# Shaping a minibinder against a deaminase domain

We start with a 69-residue helical minibinder that has no settled way of sitting on its target, a CMP/dCMP-type deaminase domain-containing protein from the 50 kb inversion clade. Every structure and binding effect I describe is computed, not measured.

The target: MKTVMEEINVIKAKDGTVAVASAFAGHKEAIKDRDHKFLRKAIEEAYKGVECEDGGPFGAIIVCNDEIVAASHNMVLRNTDPTAHAEVTVIREACRKLKQIELSECEIYASCEPCPMCFGAIHLSRVKVRSKIWAL

The starting design: QNYSNEELEKMLIEVAEELKEKVKSGEMSPLEAVREFRKYTYIFLEKGLDIETAIRIQIAFLKYPFPFQ

Predicted structure:
């Protein structure tokens, strides 16, 4: 029986000359594209954390003025620290980089629902939770 | 060939299941499976898979308890 991966590989070889740019151009809307772009970056951090064995597959980024100020992932294993969740780590990094203890003009994007500890860190830092795709 | 979003979603989920089986059988390491899944996700995004759907599937795949060393 032909597997889905085998079917996809055939499609990939066949699509070597397919002009897919026009299809993608029709799906890009400014607001939705912005939130999805940053969510994808948070997910990429989760992949990175697992790949380099820093911790569990959880990523987060902080965006200020449409720029990513910090991007981090779970560091529980690397730091031997059960509180080194992606959200706590990225908040600390953003505050360090900006030399601020409040992030009220910033947004946080996380790949998974924050635990109670991480929601506490989000509250204390005043960073805005921008997208809750994990709540959908 | 054009695929509907529903078809692409089903296919990407099946890729995830196939990668999990390859890890269970020893054919593929957990790290390799994670790397491969990211590649397939980009292919499906280029073919028109809805990005919110792709994000949801990626999150579910990354939660799978692979036997990492």
């Amino acid at each position: 029986m032909k597997t889905v991966m085998e079917e996809i590989n055939v499609i990939k070889a066949k699509d070597g000359t397919v002009a897919v740019a026009s299809a993608f151009a029709g799906h890009k809307e400014a607001i939705k594209d912005r939130d999805h772009k940053f969510l994808r970056k948070a997910i990429e951090e989760a992949y990175k954390g697992v790949e380099c064995e820093d911790g569990g597959p959880f990523g987060a980024i902080i965006v200020c003025n449409d720029e990513i100020v910090a991007a981090s992932h779970n560091m529980v294993l690397r730091n031997t620290d059960p509180t080194a969740h992606a959200e706590v780590t990225v908040i600390r990094e953003a505050c360090r980089k900006l030399k601020q203890i409040e992030l009220s003009e910033c947004e946080i994007y996380a790949s998974c629902e924050p635990c109670p500890m991480c929601f506490g860190a989000i509250h204390l830092s005043r960073v805005k939770v921008r997208s809750k795709i994990w709540a959908l | 060939q054009n695929y509907s979003n529903e078809e692409l979603e089903k296919m990407l989920i099946e890729v995830a299941e196939e990668l999990k089986e390859k890890v269970k059988s020893g054919e593929m390491s957990p790290l390799e499976a994670v790397r491969e899944f990211r590649k397939y996700t980009y292919i499906f995004l280029e073919k028109g898979l809805d990005i919110e759907t792709a994000i949801r599937i990626q999150i579910a795949f990354l939660k799978y308890p692979f036997p990492f060393q």

Each candidate is built on the best design so far, the incumbent, and compared with it. Replacements are always in the binder, and I flag target residues as we meet them.

## 1. Y42→R

The predicted effect of Y42→R on binding is essentially null. Neither tyrosine nor arginine at this helix 2 position gives a reliable placement, so we have no contacts to interpret. We keep the starting design.

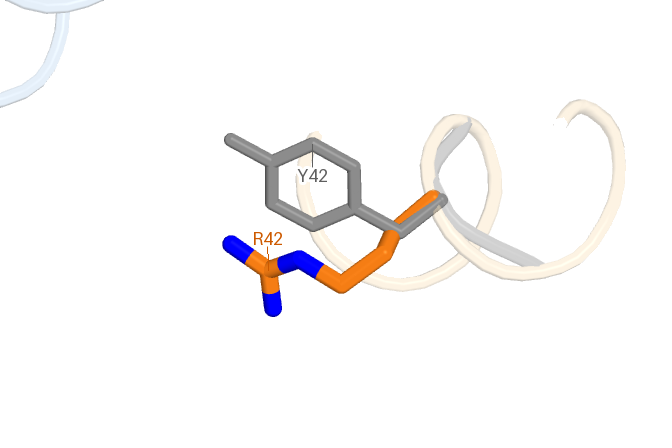
Y42→R, with the old binder laid onto the new pose, the old side chain gray and the new orange; target residues, blue in other close-ups, are too distant to draw. The close-ups each come from a single predicted structure, whose polar contacts are dashed; the text follows the consensus of the predictions, so the two can differ.

## 2. E46→M + K47→M + I55→Y

Here's my read on E46→M + K47→M + I55→Y: probably a loss in predicted affinity. Helix 2 gives up two charges and helix 3 gains an aromatic ring, but neither design docks convincingly, so the cause stays hidden. The starting design stands.

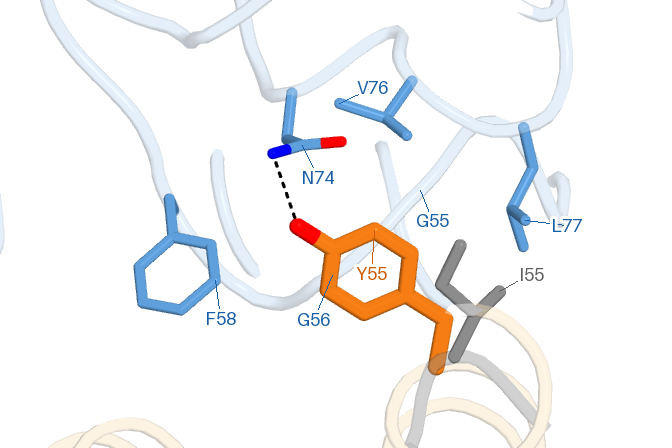
I55→Y, with the old binder laid onto the new pose, near target G56, F58, N74 and V76.

## 3. R38→K + I51→E + L62→M

When we evaluate R38→K + I51→E + L62→M, the set helps modelled binding, and a credible pose emerges. On helix 2, K38 lies against target Y47 and forms a salt bridge with target E51. On helix 3, the binder's own E51 pairs with target R40, while M62 nestles against target A46, Y47 and P57.

Matched charges around a flexible nonpolar side chain plausibly fix the orientation, though I can't credit any single replacement. We carry all three forward.

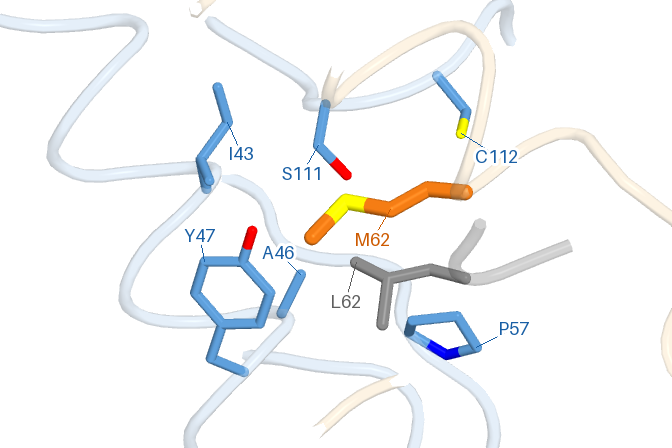
L62→M among target I43, A46, Y47 and P57.

## 4. L45→F

The outcome of L45→F is a predicted loss of binding. L45, on helix 2, has no lasting contact with the target, yet with phenylalanine the placement becomes uncertain. Lost contacts at this position can't explain that; perhaps the larger ring disturbs nearby packing. Leucine stays.

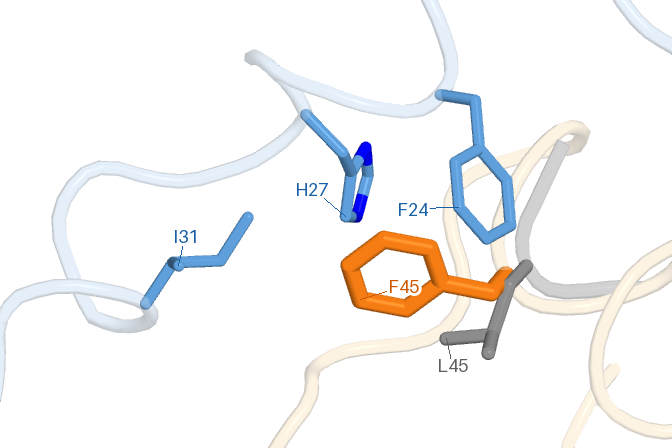
L45→F beside target F24, H27 and I31.

## 5. Y42→F + E52→H + F68→Y

For Y42→F + E52→H + F68→Y, the computed effect on binding is unfavorable. In the incumbent, Y42 grazes target E44 and Y47; E52, on helix 3, pairs with target K32 and rests on target H36; and loop residue F68 covers target G56 and P57.

The candidate has no dependable pose. Removing the salt bridge could matter, as could adding a hydroxyl beside a nonpolar surface. We keep none of these.

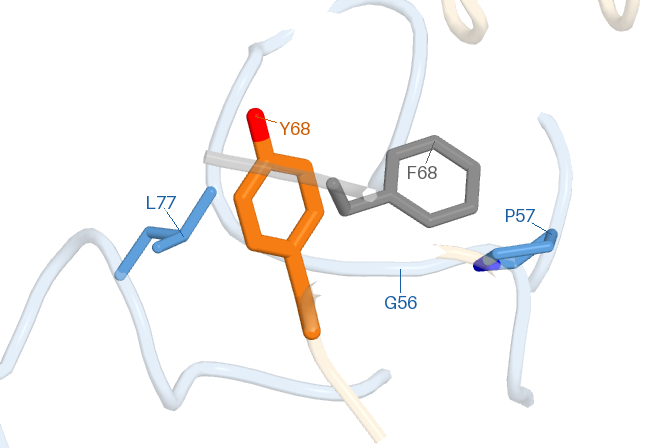
F68→Y, laid onto the earlier pose, with target G56, P57 and L77.

## 6. R35→E + E36→R + E46→K

My read on R35→E + E36→R + E46→K is probably a large loss in predicted affinity. All three reverse charges on helix 2. Beforehand, R35 forms a salt bridge with target E53, E36 has no regular partner, and E46 brushes target T17. Afterward, the docking is unreliable. Repulsion between E35 and target E53 is my suspect, and the incumbent holds.

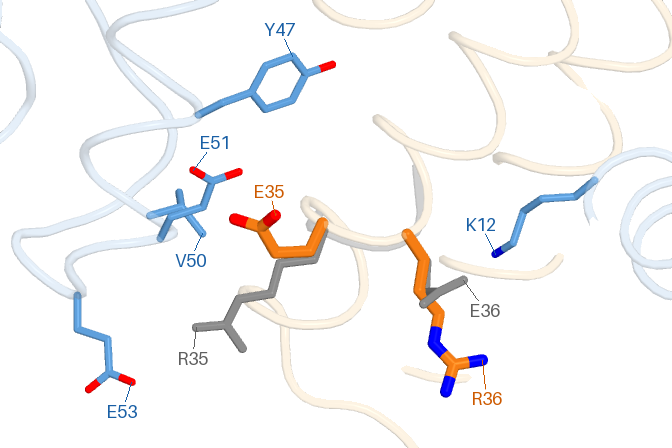
R35→E + E36→R, laid onto the earlier pose, with target K12, Y47, V50, E51 and E53.

## 7. Y42→D + I55→M + Q58→E

Evaluated together, Y42→D + I55→M + Q58→E help predicted binding. On helix 3, I55 touches target H36 and I43; M55 keeps both and reaches target L39 and R40. E58 gives up glutamine's packing on target I43, but keeps the hydrogen bond to target Y47, leans on that ring, and adds a salt bridge to target R40. D42 loses tyrosine's faint contacts.

The longer nonpolar reach and new charge pair seem the likeliest reasons. This becomes the incumbent.

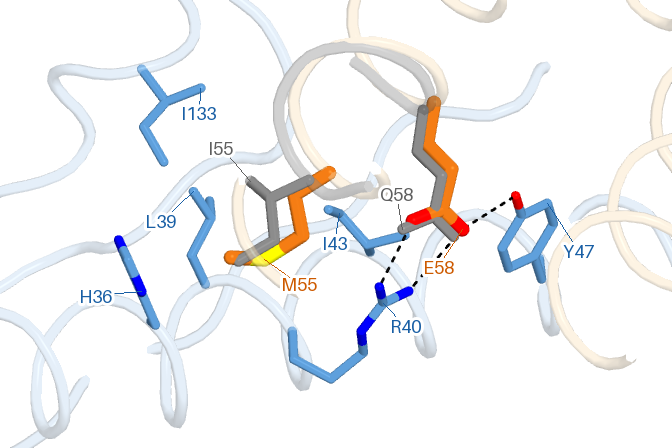
I55→M + Q58→E facing target H36, L39, R40, I43 and Y47.

## 8. M11→G + Y40→L + M62→K

The outcome of M11→G + Y40→L + M62→K is a large loss of modelled binding. On helix 1, glycine erases M11's light contacts with target V4, I8 and I11. On helix 2, leucine loses Y40's packing against target M5 and I8. K62 still meets target A46 and P57, but no longer Y47.

The pose shifts too: binder E52 leaves target K32 and H36 for target I31, and binder R56 hydrogen-bonds to the backbone of target E29. Those gains apparently can't repay the lost packing, and we discard the set.

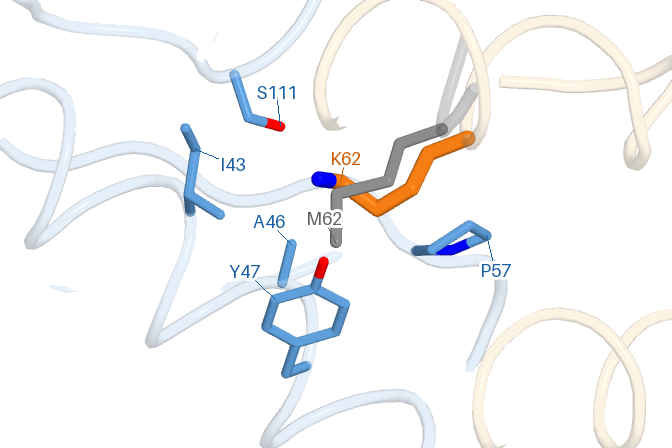
M62→K, with the old binder laid onto the new pose, near target A46, Y47 and P57.

## 9. N2→M + G48→V + M62→V

The predicted effect of N2→M + G48→V + M62→V is strongly unfavorable, and no clear pose survives. Loop residues N2 and G48 only skim target V18 in the incumbent. Short, branched valine may fail to span target A46, Y47 and P57 as M62 does, although replacing a loop glycine could also strain the fold. The incumbent remains.

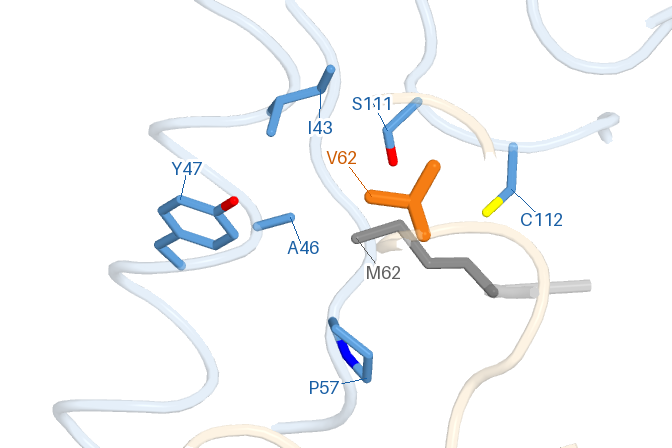
M62→V with target I43, A46, Y47 and P57.

## 10. T41→A

Here's my read on T41→A: probably a gain in computed affinity. Threonine and alanine at this helix 2 position both just graze target Y47, so contacts don't explain it. Alanine generally favors helices and may steady this one. We adopt it.

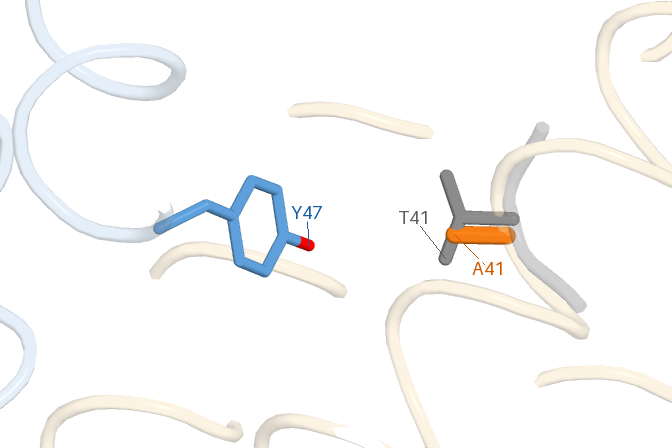
T41→A next to target Y47.

## 11. L31→D + K38→R + E58→I

On evaluation, L31→D + K38→R + E58→I hurts predicted binding badly. D31, on helix 2, keeps leucine's contact with target V50. R38 stays on target Y47 and adds a hydrogen bond to the backbone of target A21. But I58 merely brushes target I43 and Y47, losing glutamate's salt bridge and hydrogen bond, while binder M55 slips off target R40.

I suspect position 58 most, though it isn't tested alone. We leave all three behind.

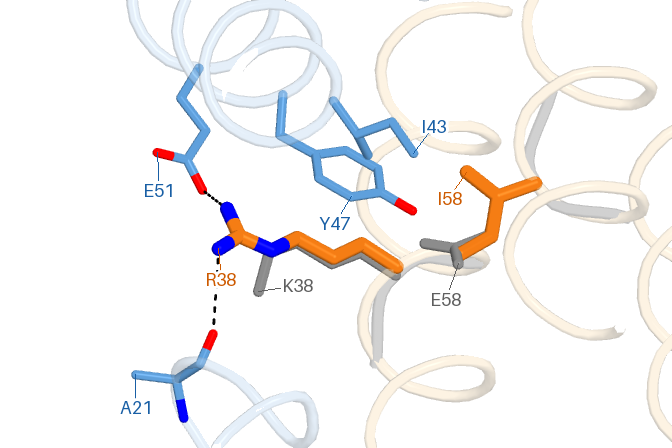
E58→I + K38→R, with the old binder laid onto the new pose, near target A21, I43, Y47 and E51.

## 12. K38→R + E51→L + M62→R

K38→R + E51→L + M62→R results in a steep loss of predicted binding, with no trustworthy placement. In the incumbent, K38 and M62 both meet target Y47, and binder E51 pairs with target R40. Leucine can't make that salt bridge, and R62 brings charge to a largely nonpolar patch. Either could contribute; nothing carries forward.

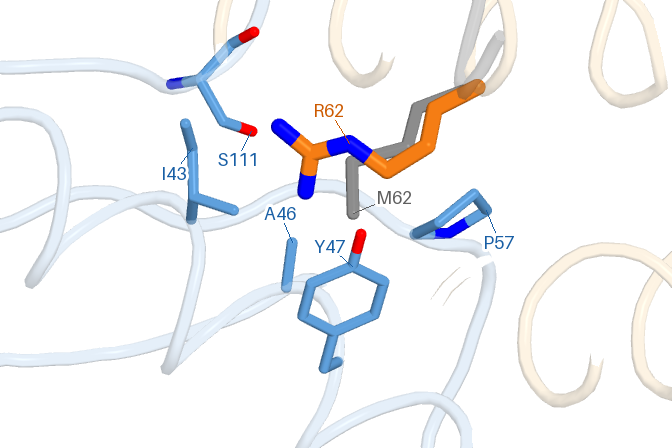
M62→R from the combined candidate, laid onto the earlier pose, with target A46, Y47 and P57.

## 13. M62→R

On its own, M62→R has a strongly unfavorable effect on computed binding. Methionine's fit against target A46, Y47 and P57 gives way to an uncertain pose, suggesting that this patch poorly accommodates a bulky, charged group. That could suffice to explain the previous candidate, without clearing its other replacements. We keep methionine.

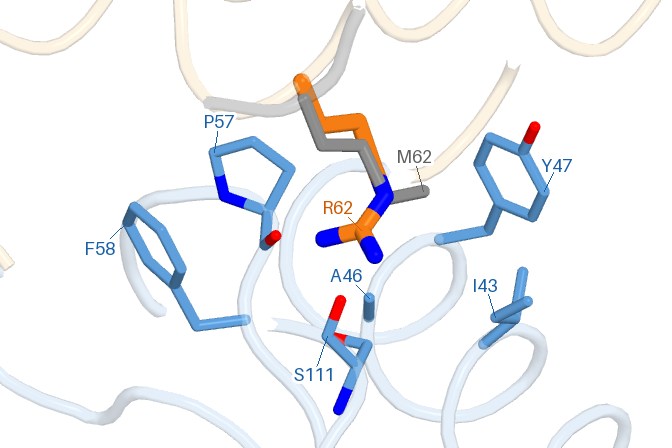
M62→R, laid onto the earlier pose, with target I43, A46, Y47, P57 and F58.

## 14. L31→E + K47→L + F68→H

I read L31→E + K47→L + F68→H as a probable gain in predicted affinity. E31 rests on target V50 as leucine does, and binder position 47 has no stable contact either way. F68 has by now lost its hold on the target, whereas H68 lightly touches target F58. Elsewhere, binder E18 gains packing against target T3.

These small changes offer no clear explanation, but all three replacements join the incumbent.

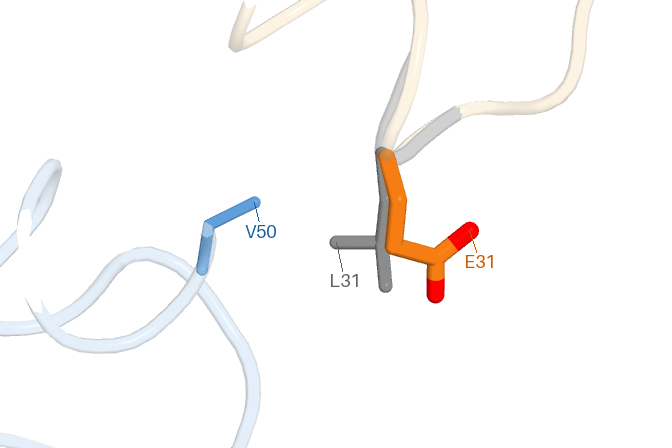
L31→E, with the old binder laid onto the new pose, beside target V50.

## 15. P65→L

We evaluate P65→L, and it helps modelled binding. Neither residue, at the end of helix 3, engages the target steadily. However, the binder's terminal Q69 gains hydrogen bonds to target N74 and the backbone of target A86. Proline restricts the backbone, so removing it may let the tail settle there. Leucine goes forward.

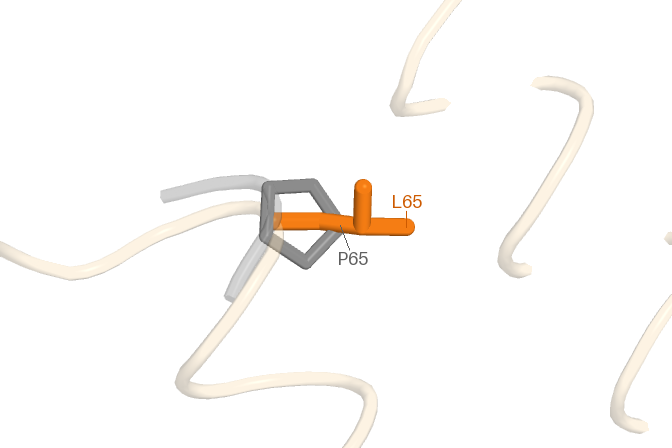
P65→L, with no target residue near enough to draw.

## 16. K38→L + D50→E + A54→L

The outcome of K38→L + D50→E + A54→L is a predicted loss of binding. K38 now pairs with target E44; leucine keeps the packing on target Y47 but forfeits that salt bridge. Loop position 50 remains unengaged, and position 54, on helix 3, still grazes target R40.

The missing charge pair is a plausible cause, even though binder E52 regains one with target K32. We retain the incumbent.

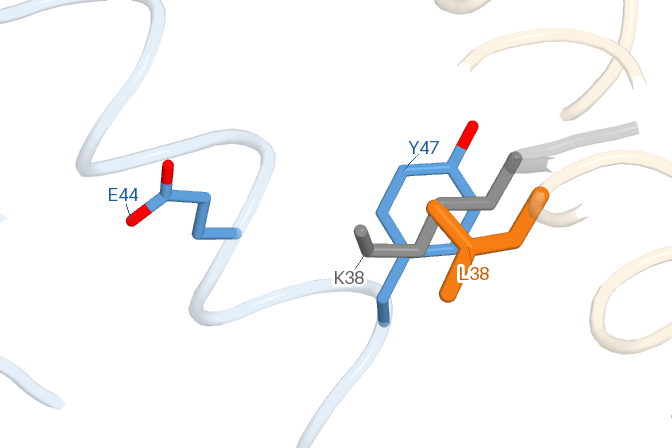
K38→L with target E44 and Y47.

## 17. L45→F + E46→L + Q69→M

For L45→F + E46→L + Q69→M, the expected effect on binding is unfavorable. Glancing contacts with target R40 and A21 give way to F45 packing on target H27 and L46 on target F24. Binder I59 also reaches target S111. M69 keeps target F58, meets target V76 and hydrogen-bonds through its backbone to target H85, but loses glutamine's bonds to target N74, A86 and E87.

Extra nonpolar contact seems not to replace that polar network. We drop the set.

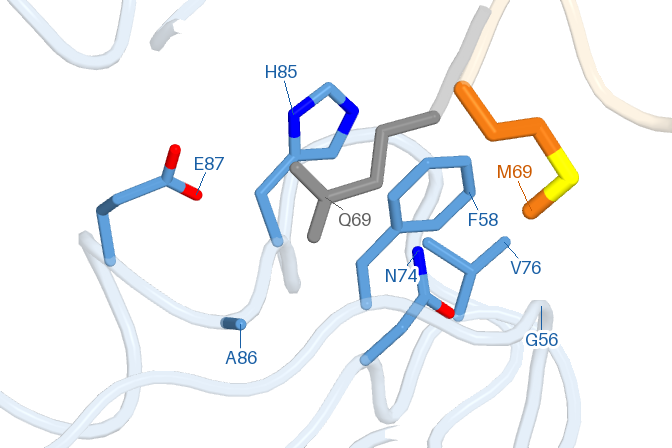
Q69→M among target F58, N74, V76, H85, A86 and E87.

## 18. L47→I

My read on L47→I is probably no real difference in predicted affinity. Neither isomer holds a contact with the target from this helix 2 position, which fits the result. Leucine stays.

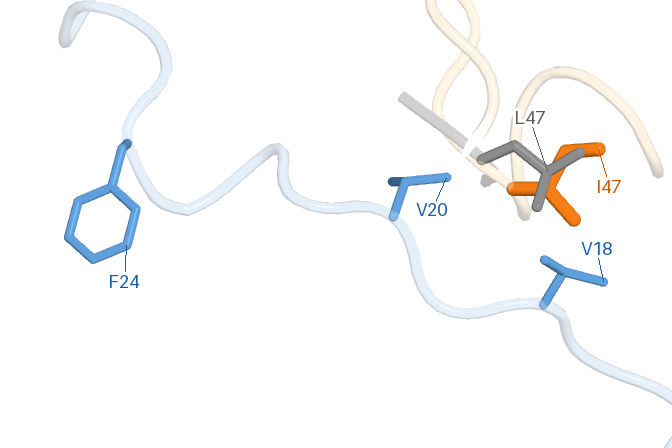
L47→I near target V18, V20 and F24.

## 19. A54→S

When evaluated, A54→S neither helps nor hurts computed binding appreciably. Both small side chains only brush target R40, and the hydroxyl gains no target hydrogen bond. We keep alanine.

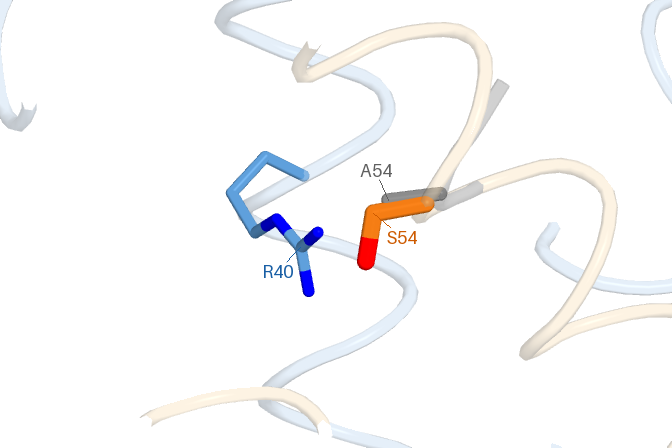
A54→S beside target R40.

## What this target wants

The best design overall is candidate 15, which accumulates the replacements from candidates 3, 7, 10, 14 and 15. It docks confidently and is predicted to bind far better than the start.

Its sequence: QNYSNEELEKMLIEVAEELKEKVKSGEMSPEEAVREFKKYADIFLELGLDEETAMRIEIAFMKYLFPHQ

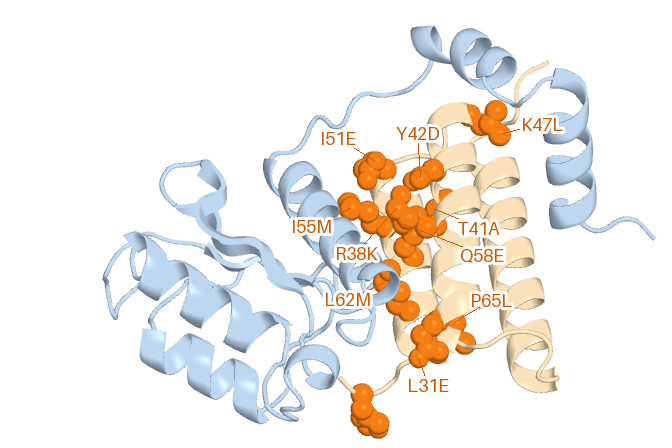
The final complex, with the target pale blue, the binder pale orange and side chains that differ from the start as orange spheres.

The predictions favor helix 3 lying along the target helix that carries H36 through Y47. That means flexible nonpolar side chains at binder positions 55 and 62, here methionines, with I59 between them, and glutamates at 51 and 58 facing target R40. On helix 2, they favor lysine at 38, meeting target E44 and Y47, and alanine at 41.

Two flanking patches complete the modelled interface. Binder V15, L19, Y40, I43 and F44 supply nonpolar cover for target V4, M5 and I8. At the tail, binder F66 covers target G56, P57 and F58, while Q69 hydrogen-bonds to target N74, A86 and E87, apparently helped by leucine rather than proline at 65.

The clearest thing to avoid is arginine at binder position 62, followed by phenylalanine at 45, since each is tested alone. More tentatively, because these come in combinations, the predictions discourage lysine or valine at 62, reversing the charge at 35, removing it at 38, 51 or 58, and trading Y40 or Q69 for purely nonpolar side chains.